Scientist: The target is a Chlamydiota type I restriction enzyme R protein N-terminal domain-containing protein.

Target sequence: MASEKIYCPIRQEWVAALPEEYVRQSLITKMIRQLGFPVGLMGVERELSLMPHLSQAKMIPDRRIDIVCFGQGIHPAHALYPLLVIECKAVNLSTKVINQVTGYNHFLGAYFIAVANQHEIKFGWQNALKKEYAFIDFIPTYQDLLKSCQGLLNPPNK

Starting minibinder: MKYTLEERLAEADRLLEESGASPEIRARWEEERAELKAAGDGETSEERARFHYLRLEDLVAAQ

In silico complex, binder last:
Amino acid sequence: MASEKIYCPIRQEWVAALPEEYVRQSLITKMIRQLGFPVGLMGVERELSLMPHLSQAKMIPDRRIDIVCFGQGIHPAHALYPLLVIECKAVNLSTKVINQVTGYNHFLGAYFIAVANQHEIKFGWQNALKKEYAFIDFIPTYQDLLKSCQGLLNPPNK
Amino acid sequence: MKYTLEERLAEADRLLEESGASPEIRARWEEERAELKAAGDGETSEERARFHYLRLEDLVAAQ
């Protein structure tokens, strides 16, 4: 009972090992060890108001992002910009959960989003016509995401 | 339904040919194609190719 803690390499501390924390840390481990996500560019429970690309924004919602990973040099206006944001759940992934993340991403402007629980991942992006989100059932590598957001597509948020 | 890496590469080639993809989209695909082939067949190779295909499809639709 007293030993119910799990280490978070992003926060660099031991945290309470609640059900959602296990999902979060399992995903973080996969992202770092298997998918090449750089630990130094990741944040956990990061407030929207503390995102570097929103420093000049006037109306920032009071919300925290479960997991964010930044990219360097992926946006013409911002040296550091959110590449992927993830919401982790201990329950089934509902349409409500997905709509919550796509909803706040209209303001946040991350290139990619995901929702995940113990059993599945839904990873998505808004199509180039800015109409609807496309989803797949896995998270691509960090390198593939960096390359995919460069070049011909218009960047989100200015 | 599961595709092989080779089938995914061919699918993207057809997409770009049938859509009349711009030289810039074709150049982007040629670079991605080369990287996918260089990494070779592996446990995740089809998934990687599928992601790139879906992104190309999005680019083509917007051109």

Colleague: All structures and outcomes here are computed predictions, with no experiments behind them.

Scientist: What happens with D58E and L59A, in the binder's third helix?

Colleague: Asp58 touches target Asn127 and hydrogen-bonds to the Ala128 backbone, while Leu59 rests against target Leu153. The variant underperforms in silico. Glu58 keeps those contacts and adds a hydrogen bond to target Trp125, and Ala59 meets Leu152 instead. Shrinking the leucine may cost more than glutamate gains.

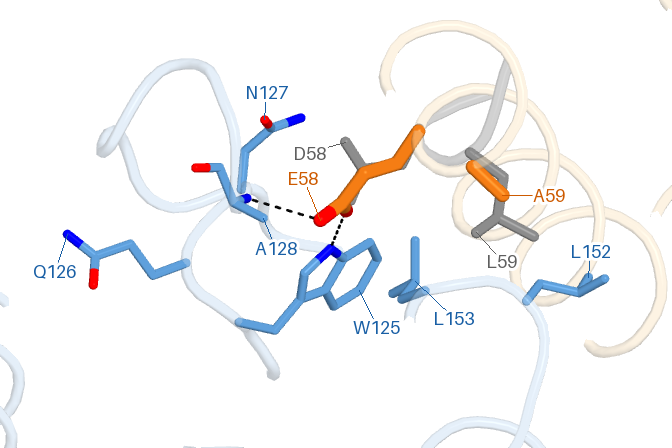
D58E and L59A near target Trp125, Asn127 and Leu153, with old side chains gray, new ones orange and target residues blue. Dashes in these pictures mark polar contacts in a single prediction; some don't hold up in repeat predictions, and the text doesn't count them.

Scientist: And R48N with D58Y?

Colleague: Arg48, also in helix 3, forms a salt bridge with target Asp144, and Asp58 bonds to the target backbone. This pair underperforms badly in silico, with no reliable binding mode. Losing either charged group could be responsible.

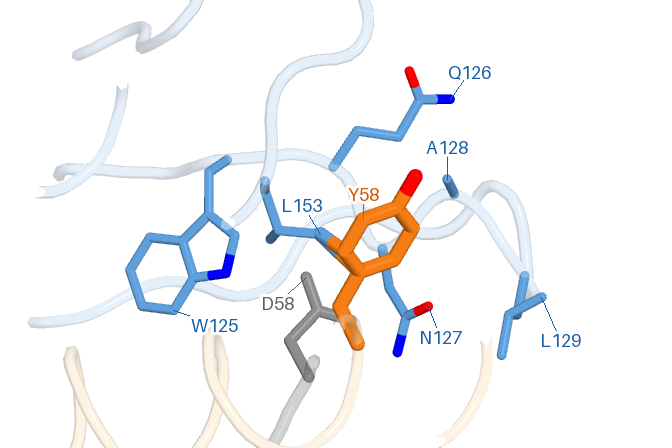
D58Y beside target Trp125, Asn127 and Ala128.

Scientist: How about R28A with D58S?

Colleague: From helix 2, Arg28 hydrogen-bonds to the backbone of target Lys147, Ser148 and Gln150, while Asp58 holds Ala128. The variant underperforms by a wide margin and cannot be placed with confidence. Both replacements may be too short to maintain those bonds.

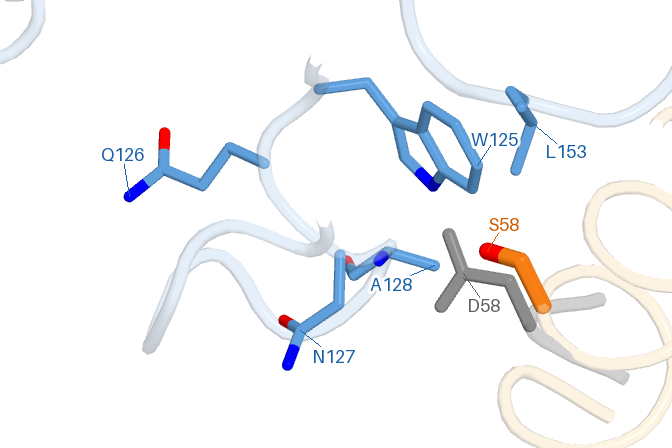
D58S, overlaid on the parent pose, near target Asn127 and Ala128.

Scientist: What if E47Q accompanies D58E?

Colleague: Glu47, in helix 3, touches target Phe138 but lies near the like-charged Asp137. Asp58 contacts target Asn127 and Ala128. This variant outperforms in silico and becomes the parent sequence. Gln47 keeps the Phe138 contact without the repulsion, and the longer Glu58 hydrogen-bonds to Trp125 as well as Ala128. Both plausibly help, though neither is tested alone.

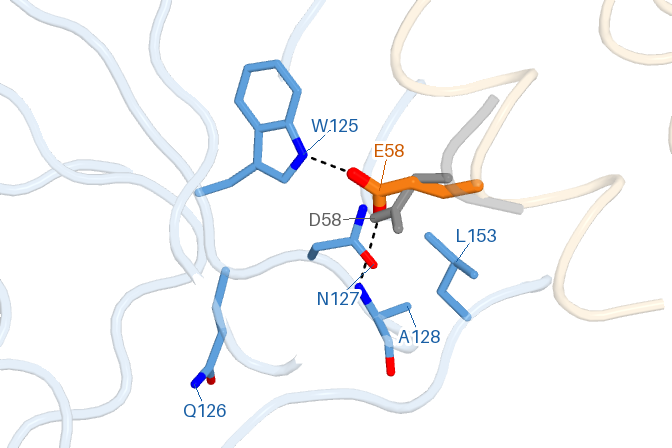
D58E beside target Trp125, Asn127 and Ala128.

Scientist: What do E24A and E58M do?

Colleague: Glu24, in helix 2, only grazes target Leu152, whereas Glu58 bonds to Trp125 and Ala128. The variant heavily underperforms the new parent sequence in silico, leaving no trustworthy arrangement. Methionine's inability to replace the carboxylate's hydrogen bonds is the likelier cause.

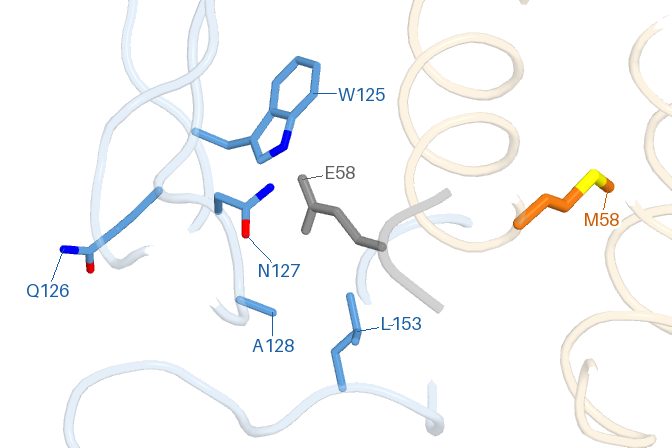
E58M, overlaid on the parent pose, near target Trp125 and Ala128.

Scientist: Suppose the charges are reversed, with E24R and R48E?

Colleague: Glu24 skims target Leu152, and Arg48 touches Thr141 while pairing with Asp144. In silico, the swap underperforms severely. Arg24 remains peripheral, but Glu48 now faces target Asp144 with the same charge. Turning attraction into repulsion probably explains the drop.

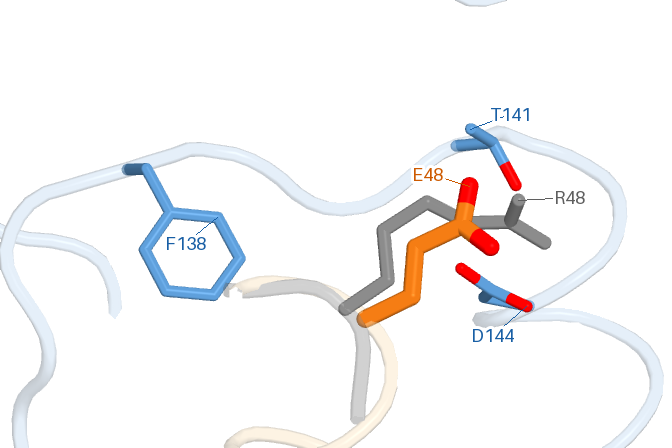
R48E near target Thr141 and Asp144.

Scientist: How do E58L and A62L fare?

Colleague: Glu58 bonds to target Trp125 and Ala128, while Ala62, at the end of helix 3, brushes Leu129 and Leu153. The pair greatly underperforms in silico, and no dependable complex emerges. Leucine at 58, like methionine, has no side-chain group suited to those hydrogen bonds, although A62L could also contribute.

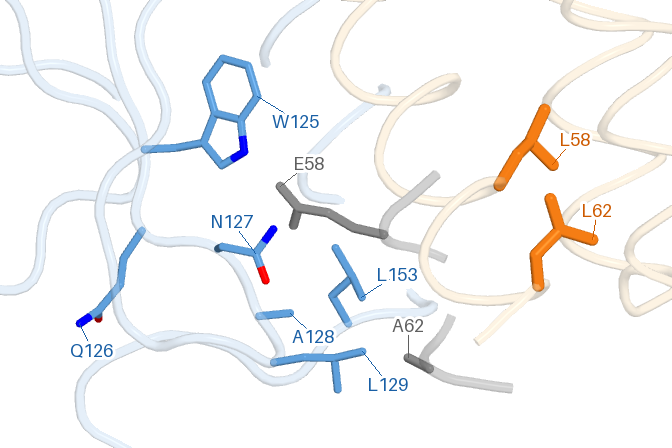
E58L and A62L, overlaid on the parent pose, near target Trp125, Ala128 and Leu129.

Scientist: And A62L with F51L?

Colleague: Phe51, midway along helix 3, nestles in a largely hydrophobic target pocket including Phe112, Phe123, Trp125, Ile136, Phe138, Pro140 and Leu145. Ala62 has only its glancing contacts. The variant underperforms drastically in silico, with its placement uncertain. Leucine probably cannot fill the pocket as a broad aromatic ring does, but the shared A62L clouds that reading.

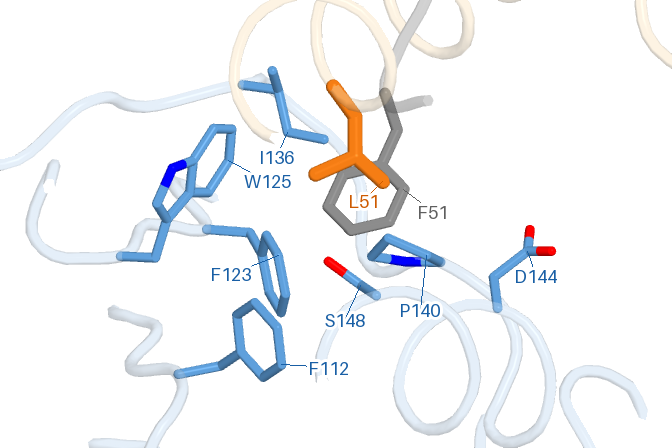
F51L among target Phe112, Phe123, Trp125 and Ile136.

Scientist: What about E31Q and H52K?

Colleague: Glu31, in helix 2, forms a salt bridge with target Lys147, and His52, in helix 3, hydrogen-bonds to Asp144. Together they underperform by a large margin. Lys52 pairs with Asp144, but Gln31 loses regular contact, the binder moves, and its Arg28 and Arg55 lose hydrogen bonds to the target backbone. The new salt bridge apparently cannot offset that disruption.

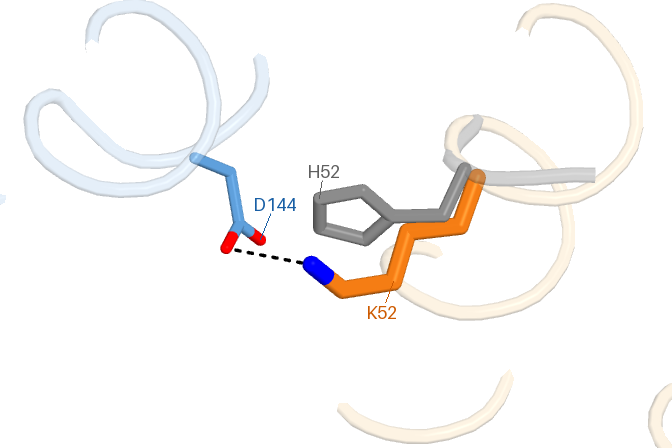
H52K beside target Asp144.

Scientist: Where do R48L and R55E lead?

Colleague: Arg48 pairs with target Asp144. Arg55, further along helix 3, lies against Phe112 and Trp125 and hydrogen-bonds to Ser148. This variant strongly underperforms in silico and yields no credible docking. Leucine cannot form the salt bridge, and glutamate lacks arginine's reach and hydrogen-bond donors, so either could be to blame.

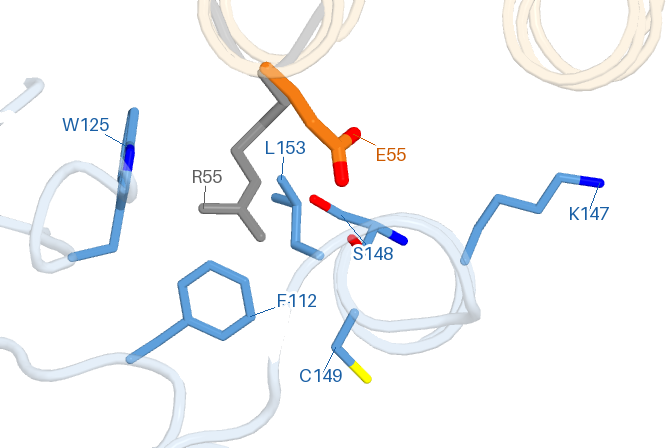
R55E, overlaid on the parent pose, near target Phe112, Trp125 and Ser148.

Scientist: What comes of E32I with A62L?

Colleague: Glu32, in helix 2, leans against target Lys147, and Ala62 just reaches Leu129 and Leu153. The variant outperforms in silico, so both substitutions enter the parent sequence. Ile32 keeps the Lys147 contact, Leu62 settles against Leu129, and binder Glu35 regains a salt bridge with Lys147. Better nonpolar packing may contribute at either site. Since Leu62 is tolerated here, E58L and F51L look like the causes of the earlier losses.

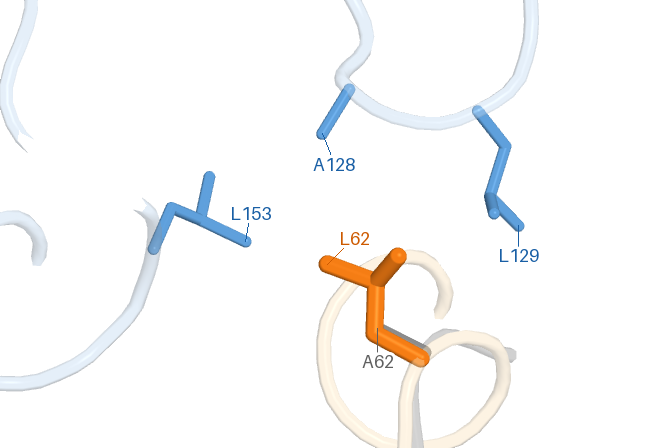
A62L near target Ala128, Leu129 and Leu153.

Scientist: How does that parent respond to S22T and L59A?

Colleague: Ser22 sits in a binder loop with no lasting target contact, and Leu59 now rests against target Leu152. The variant underperforms sharply in silico. Neither Thr22 nor Ala59 engages the target consistently, the binder repositions, and Glu58 loses its bond to Ala128. Leu59 may help seat this end of the helix, though an effect from the loop remains possible.

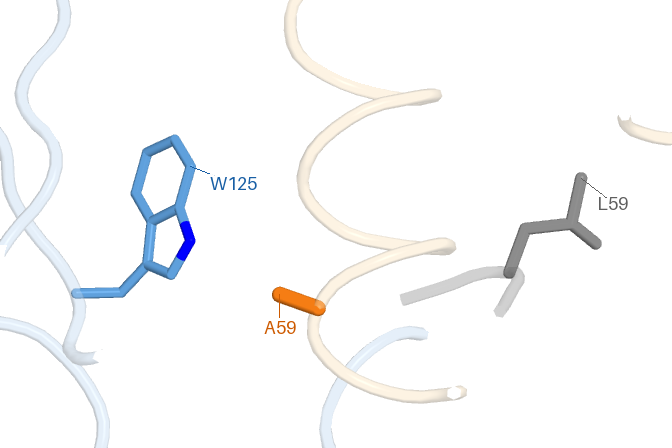
L59A near target Trp125, with the old binder overlaid on the new pose.

Scientist: And L5K with R33K?

Colleague: Neither Leu5, in helix 1, nor Arg33, in helix 2, regularly touches the target. The variant performs on a par with the parent sequence and is not carried forward. Both lysines also stay clear of the interface, which probably explains the tolerance, although binder Glu31 loses its salt bridge with target Lys147.

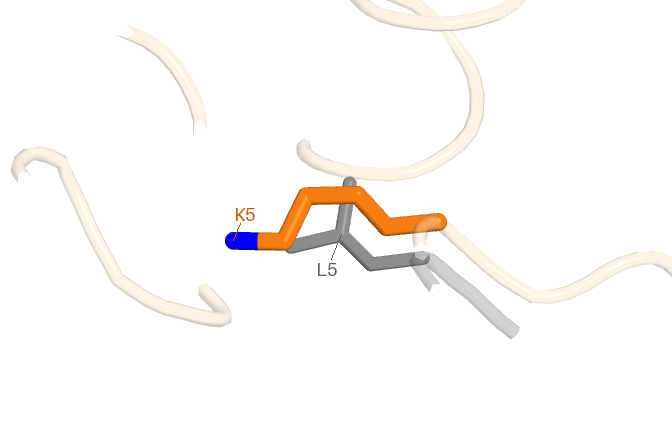
L5K, with no target residue close enough to draw.

Scientist: What if L5K is paired with L59A?

Colleague: Leu5 is off the interface, and Leu59 contacts target Leu152. This combination underperforms in silico. Ala59 still reaches Leu152, but binder Glu58 loses a hydrogen bond to target Asn127, and a new salt bridge from Arg50 to target Asp137 does not make up the difference. L5K appeared harmless before, so the smaller side chain at 59 is the likelier cause.

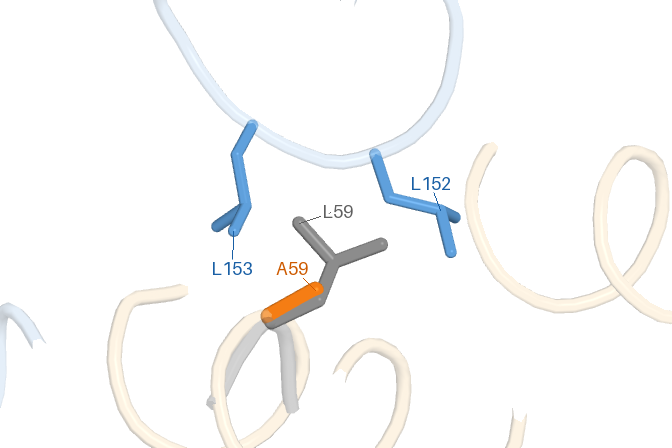
L59A beside target Leu152 and Leu153.

Scientist: What about R50K and L62V?

Colleague: Arg50, in helix 3, lightly touches target Ile136, Asp137 and Phe138, while Leu62 meets Leu129. The variant roughly matches the parent sequence in silico, and the parent stays. Lys50 grazes Phe138, and Val62 contacts Ala128 and Leu129. Preserving charge at one site and hydrophobicity at the other seems sufficient.

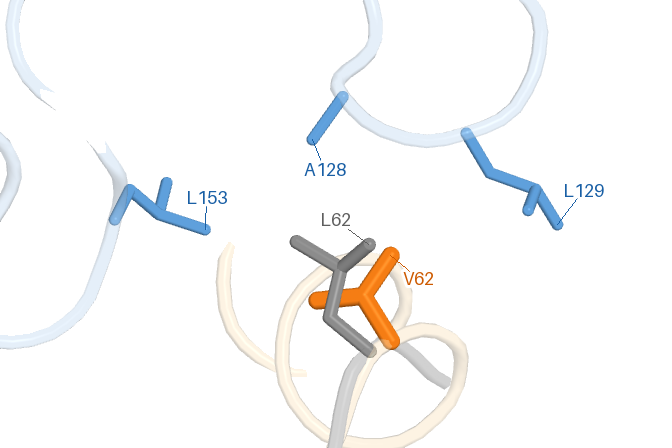
L62V near target Ala128 and Leu129.

Scientist: And L54R with R55Y?

Colleague: Both Leu54 and Arg55 lie against target Trp125, and Arg55 also touches Phe112 and bonds to Ser148. In silico, the variant underperforms substantially. Arg54 contacts Trp125 and Ile136, while Tyr55 leaves the aromatic residues for Leu152 and Leu153 and bonds to the Ser148 backbone. Binder Glu58 loses its Ala128 bond. A charge beside the hydrophobic patch, or the loss of arginine against the rings, could account for the result.

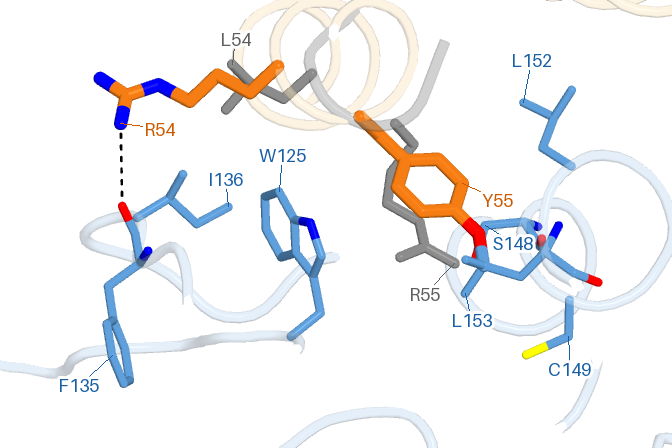
L54R and R55Y near target Trp125, Ile136, Ser148 and Leu152.

Scientist: Which design is best overall?

Colleague: The one carrying E32I, E47Q, D58E and A62L, which outperforms the start in silico and has a confidently predicted interface: MKYTLEERLAEADRLLEESGASPEIRARWEEIRAELKAAGDGETSEQRARFHYLRLEELVALQ

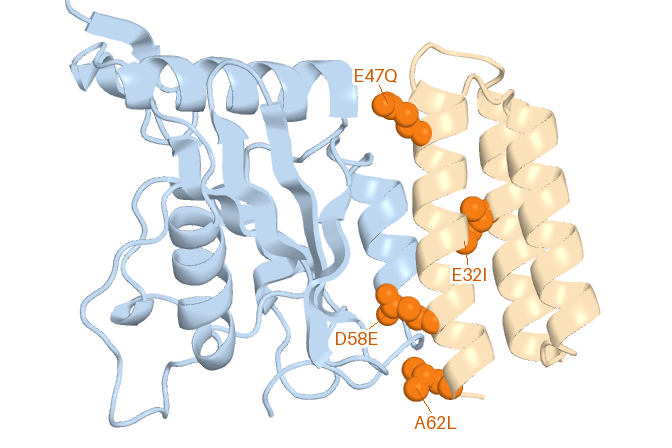
The whole final complex, with the target pale blue, the binder pale orange and side chains that differ from the start as orange spheres.

Scientist: So what does this target want from a binder?

Colleague: The predictions favor an interface built around helix 3, with aromatic Phe51 in the hydrophobic pocket and Leu54 and Arg55 against target Trp125. Binder Arg48 and His52 supply a positive charge and a hydrogen bond to target Asp144. Position 58 suits a carboxylate, with glutamate reaching target Trp125, Asn127 and Ala128. Nearby, the models prefer leucine at 59 and accept leucine or valine at 62, facing the target's loop leucines. Neutral glutamine suits 47. From helix 2, Arg28 bonds to the target backbone, while Glu31, Ile32 and Glu35 surround target Lys147.

The predictions argue against negative charge at 47 or 48, near the target's aspartates, against a nonpolar residue at 58, and against shrinking 51 or 59. Because the substitutions come in pairs, each of these preferences is an inference.